Designing a nanobody against a Haloplanus DUF7344 protein

The target was a DUF7344 domain-containing protein from Haloplanus, possibly a single domain of the full protein.

Target sequence: MDAVFGVLSDARRRRTIRILQTREGSISVPALAETLAAREPGDPDPDRLVVSLQHVHLPKLETTGIVEYTSDRSGVQYGGGPLVERLLEQV

Its site was largely helical, comprising R12, R13, R48, L49, V51, S52, H55, V56, H57 and K60, with D10, D43, P44 and D45 in loops. The binder was a 114-residue nanobody, numbered sequentially along its chain rather than by an antibody scheme.

Starting sequence: QVQLVETGGGLVQPGGSLRLSCTASGFTFEIDFSTWYRQAPGKQRELVAVIVFEDGRTNYTDSVRGRFTISRDNTKNMVYLQMNSLKPEDTAVYYCNVGESSSWGQGTQVTVSS

All structures and outcomes were computed, with each verdict coming from a predicted interface rather than an assay. Every design mutated the nanobody's parent sequence, meaning the best one up to that point.

1. F33S, T35N, V50Y and E100I lowered predicted affinity. In the parent, CDR1's F33 lay against target V51, S52 and V56, T35 hydrogen-bonded to target R48, and CDR2's V50 met target V51 and H55. CDR3's E100 formed a salt bridge with target R12. The mutant could not be placed reliably, perhaps because it gave up both an aromatic surface and a charge pair.

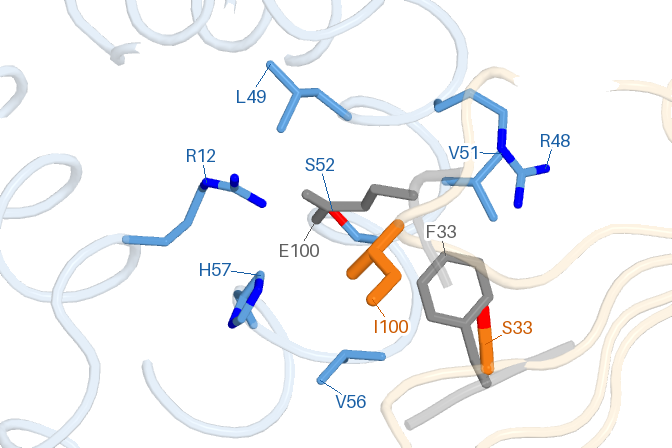
E100I and F33S laid onto the parent's pose near target R12, S52 and V56, with old side chains gray, new ones orange and target residues blue. In every panel, a dashed line is a polar contact in that particular model; the text goes by what most predictions agree on, which may be fewer bonds.

2. With T35Q, R57I, E100Q and S101H, the nanobody was less likely to bind, by the model. Glutamine could not keep E100's salt bridge, nor isoleucine the hydrogen bond from binder R57 to the backbone of target H55. With the pose uncertain, neither loss could be singled out.

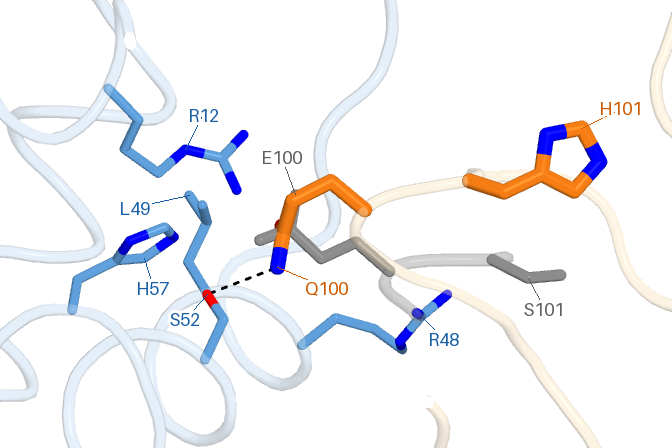
E100Q and S101H near target R12, R48 and S52.

3. F33H, N97Y and G99W were computed to be unfavorable, and the original parent stayed. Binder N97 had rested against target R48, to which G99's backbone hydrogen-bonded. Two large rings may have crowded that arginine, though no dependable pose emerged to show it.

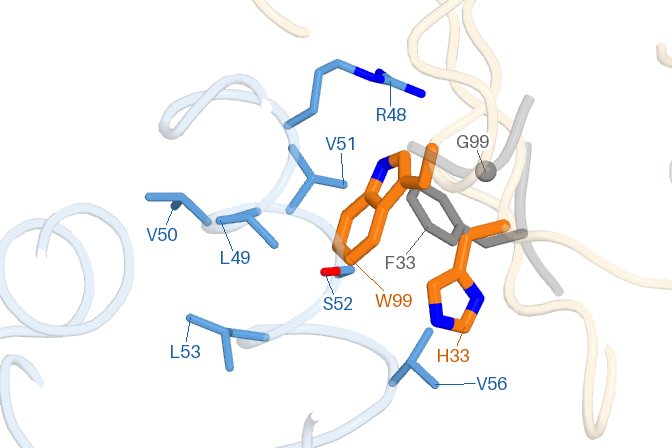
F33H and G99W laid onto the parent's pose near target R48, V51 and S52.

4. Predicted affinity increased with F33P, R57M, S101T and S102K, and this became the parent sequence. Binder S102 had made no steady contact, whereas K102 lay along target D43 and D45 and formed a salt bridge with D43. E100 also gained packing against target P44 and a backbone hydrogen bond with D45. P33 still met target S52 and V56, while M57 and T101 gave up hydrogen bonds and only grazed the target. Matching a lysine to an acidic loop plausibly helped, but the four mutations were not separated.

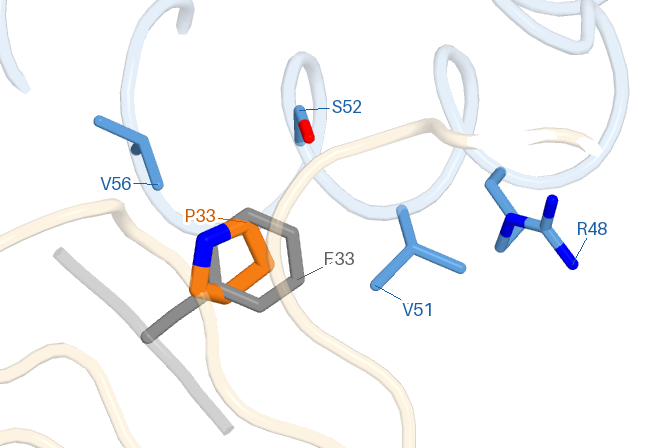
F33P near target V51, S52 and V56.

5. P33M with K102S was expected to hurt greatly. Restoring serine removed the charge that paired with target D43, while flexible methionine replaced the compact ring against target S52 and V56. Either could have contributed, as the complex was no longer modelled with confidence.

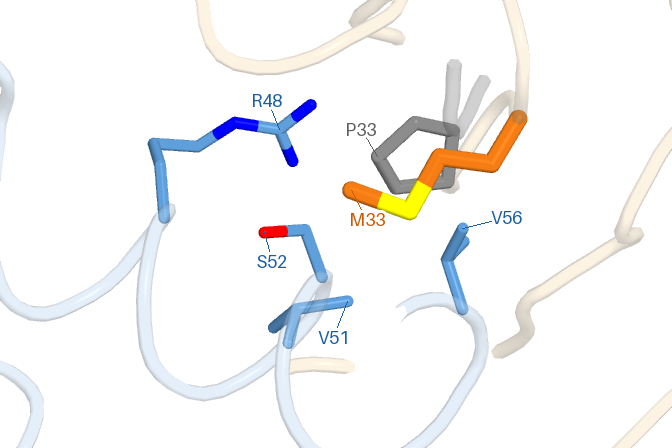
P33M near target V51, S52 and V56.

6. D32E, V50I, N59D and K102I made predicted affinity much lower and left the pose unresolved. Binder D32 had only brushed the target, but V50 and N59 both sat against target H55. Their replacements added bulk and charge there, and isoleucine at 102 offered the acidic loop no positive partner.

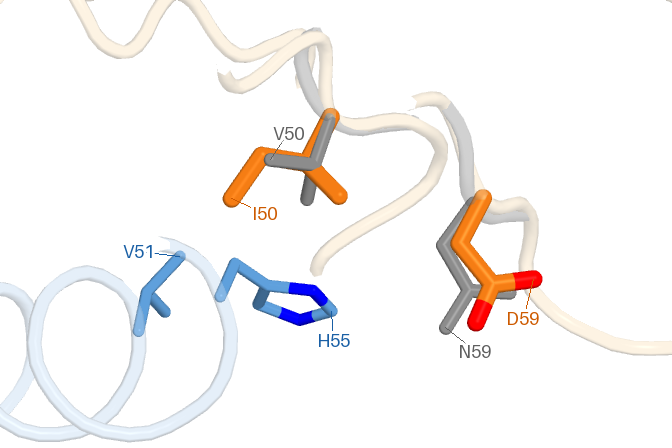
V50I and N59D laid onto the parent's pose near target V51 and H55.

7. The model found V52F, G99P, E100D and K102G far less likely to bind. Binder V52 had fitted against target H55 and V56, where phenylalanine would need more room. Proline restricted the CDR3 backbone, aspartate shortened the reach toward target R12, and glycine removed the lysine's salt bridge. No trustworthy pose distinguished these possible causes.

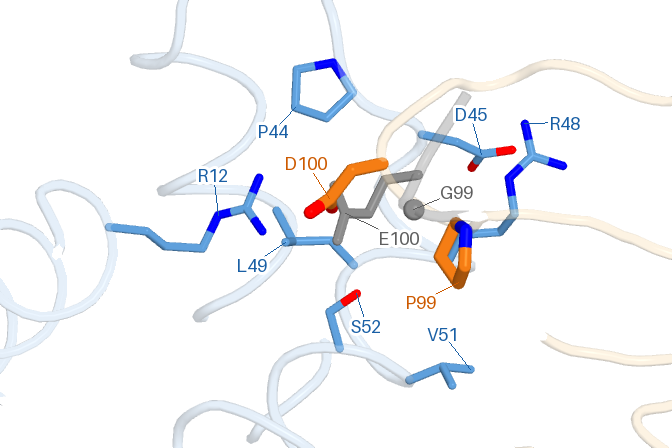
E100D and G99P laid onto the parent's pose near target R12, D45 and R48.

8. V50Q, D55Q and E100M were computed to be strongly unfavorable, with no settled pose. Binder D55 had paired with target K60, and E100 with target R12. Neutralizing both acids may have suited this basic surface poorly, as may a polar glutamine beside target V51.

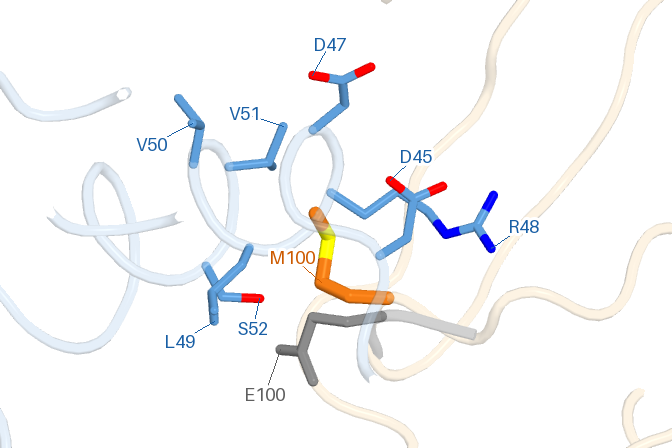
E100M laid onto the parent's pose near target R48, L49 and S52.

9. Predicted affinity decreased with N59S and S103P. The shorter S59 kept only a glancing contact with target H55, and position 103 had no steady contact before or after. K102 gained hydrogen bonds with target D43 and R48, but E100 lost its packing against target P44 and S52 and its backbone bond with D45. Proline may have shifted CDR3, trading some contacts for others.

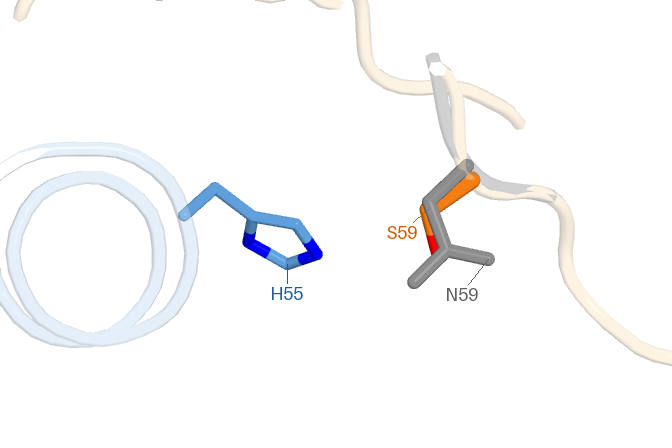
N59S beside target H55.

10. N97W, G99E, E100S and K102N sharply reduced predicted affinity. Tryptophan added bulk where binder N97 met target R48, and the charges facing target R12 and D43 both disappeared. The new glutamate at 99 apparently did not compensate, although its placement was uncertain.

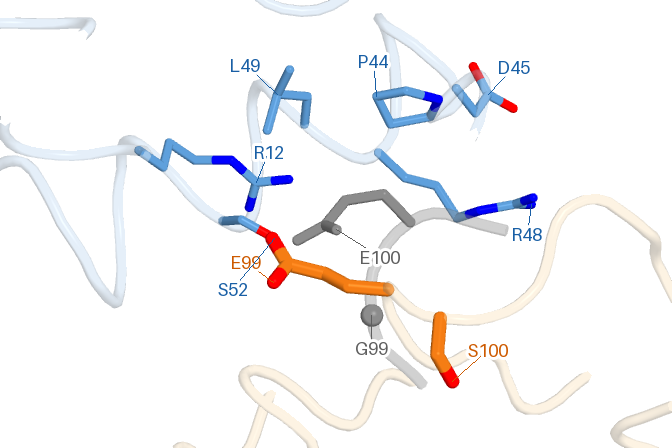
E100S and G99E laid onto the parent's pose near target R12, D45 and R48.

11. G99P, E100Y and T101D were expected to hurt badly even though K102 remained. Binder G99 and T101 had made only faint contacts, flanking the well-engaged E100. A stiffer loop, a large ring and an acid near target D45 were all possible liabilities, but no credible pose was found.

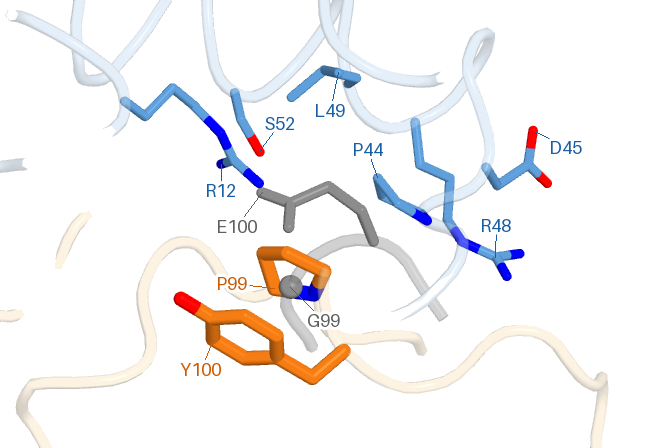
E100Y and G99P laid onto the parent's pose near target R12, P44 and R48.

12. For V50N, D55G and E100Q, predicted affinity was far lower and the pose was again unreliable. Like design 8, this removed the acids paired with target K60 and R12 and put a polar group against target V51, suggesting that this combination was poorly tolerated.

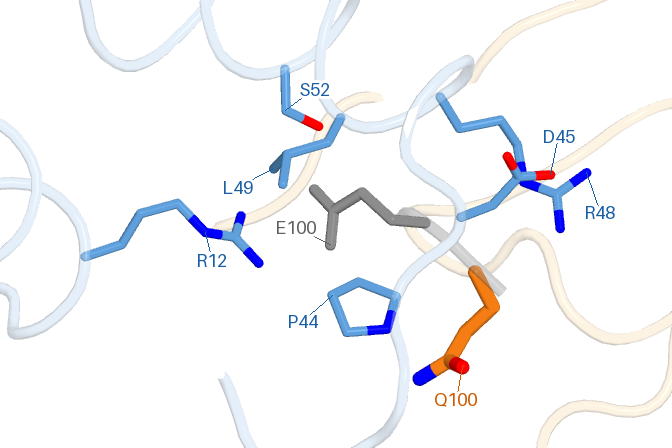
E100Q laid onto the parent's pose near target R12, R48 and S52.

13. V52L and N97I left the nanobody much less likely to bind, by the model, so design 4 remained the parent. Leucine lengthened the side chain against target H55 and V56, and isoleucine replaced an amide beside target R48. Shape or polarity may have mattered, but without a reliable pose the contacts did not explain so large a drop.

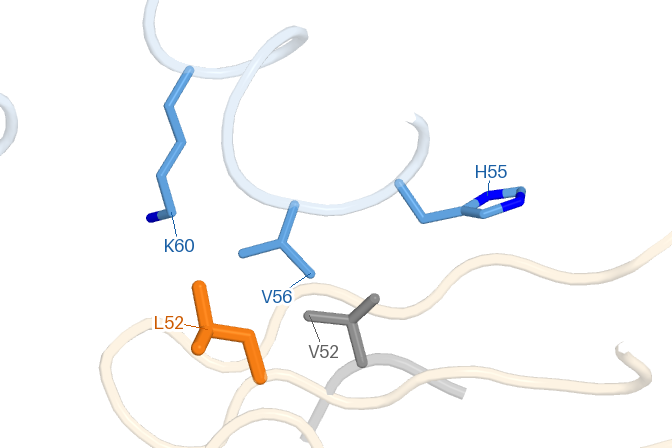
V52L near target H55, V56 and K60.

14. P33L, V52N and E100T were computed to be favorable and were carried forward. L33 lay against target V51 and S52, and N52 kept the contact with target V56 while adding a hydrogen bond to the backbone of H55. T100 exchanged the salt bridge with target R12 for a hydrogen bond, retaining the backbone bond with D45 and packing against R48 and L49. Binder D32, although unchanged, now paired with target R12 and hydrogen-bonded to S52 and H57. That handover may explain why E100 could be spared here, though no mutation was tested alone.

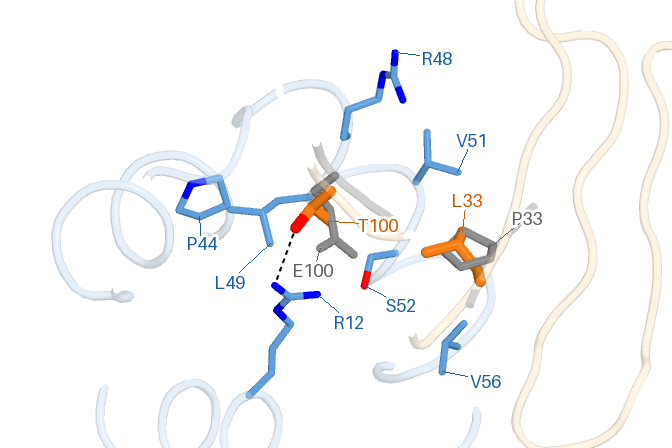
E100T and P33L near target R12, R48, V51 and S52.

15. Predicted affinity fell steeply with D32Y, L33V, K102R and S103R. Tyrosine removed the acid newly paired with target R12, valine shortened the side chain against target V51, and R103 put a positive charge near target R48. Arginine preserved the charge at 102, but the doubtful pose left its own effect unknown.

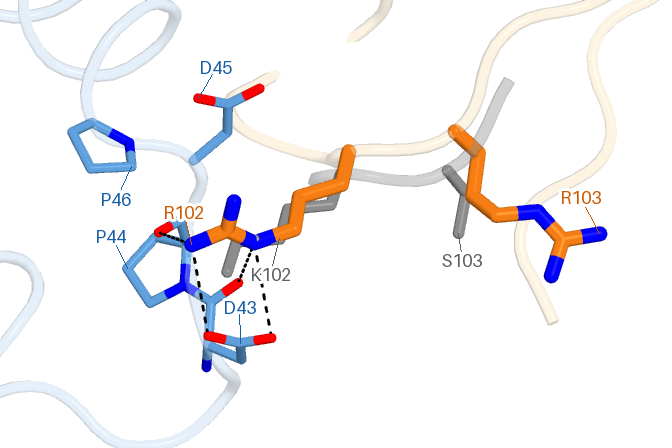
K102R and S103R near target D43, P44 and D45.

16. D32T, E54P, T100D and S103G were computed to be highly unfavorable, with no convincing pose. Binder E54 had formed salt bridges with target R13 and K60, despite lying near the like-charged D10. Losing these along with D32's bridge probably outweighed anything the acid at 100 offered.

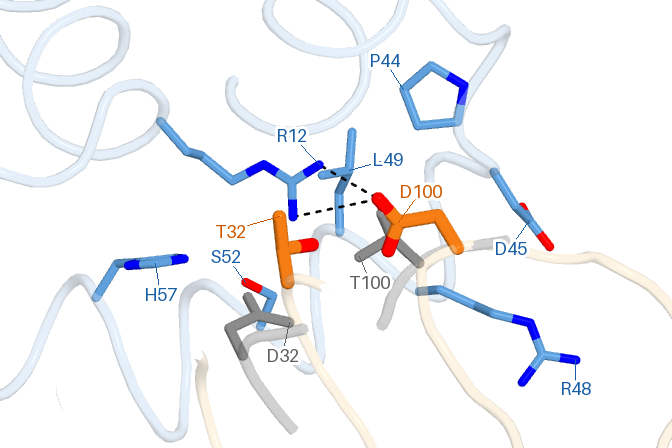
T100D and D32T near target R12, S52 and H57.

17. F29Y with S34A was expected to help, and it became the parent sequence. Neither CDR1 position touched the target steadily before or after, so the contacts did not explain the gain. An effect on loop shape was one possibility.

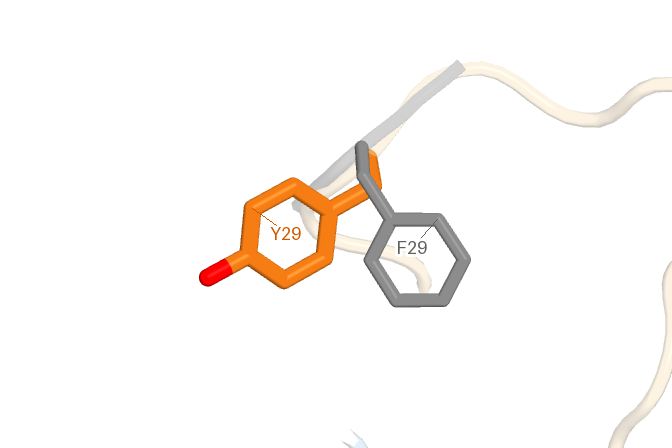
F29Y, with no target residue close enough to be drawn.

Design 17 was the best overall, with a confidently modelled interface and much higher predicted affinity than the start. It carried F29Y, F33L, S34A, V52N, R57M, E100T, S101T and S102K.

Final sequence: QVQLVETGGGLVQPGGSLRLSCTASGFTYEIDLATWYRQAPGKQRELVAVINFEDGMTNYTDSVRGRFTISRDNTKNMVYLQMNSLKPEDTAVYYCNVGTTKSWGQGTQVTVSS

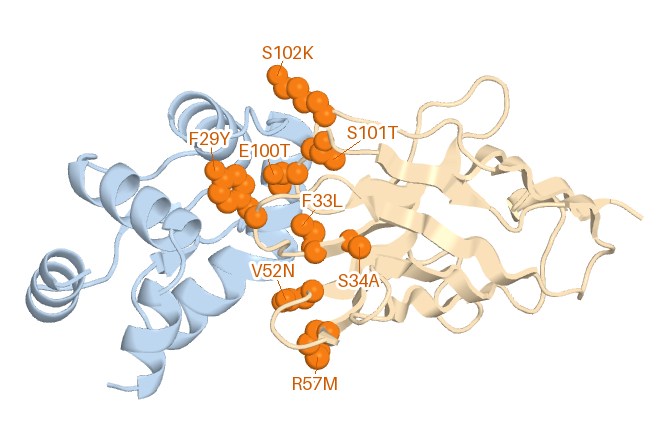
The final complex, with the target pale blue, the nanobody pale orange and side chains that differ from the start as orange spheres.

The predictions favored charges matched to each part of this target: acidic binder D32 facing target R12, acidic E54 facing target R13 and K60, and basic K102 along the target's D43–D45 loop. They favored a small polar threonine at binder 100, reaching target R12 and the D45 backbone, with D32 supplying the charge.

Along the helix, the preferred binder set hydrophobic L33, L47 and V50 against the target's V51, H55 and V56 patch. Its N52 hydrogen-bonded to the backbone of target H55, with N59 packed against that histidine, while binder Y37, N97 and W104 surrounded target R48.

The predictions argued against removing charge partners without replacement, putting large rings at binder 97, 99 or 100, and adding proline at 99 or 103. Because these mutations always came with others, each warning remained an inference.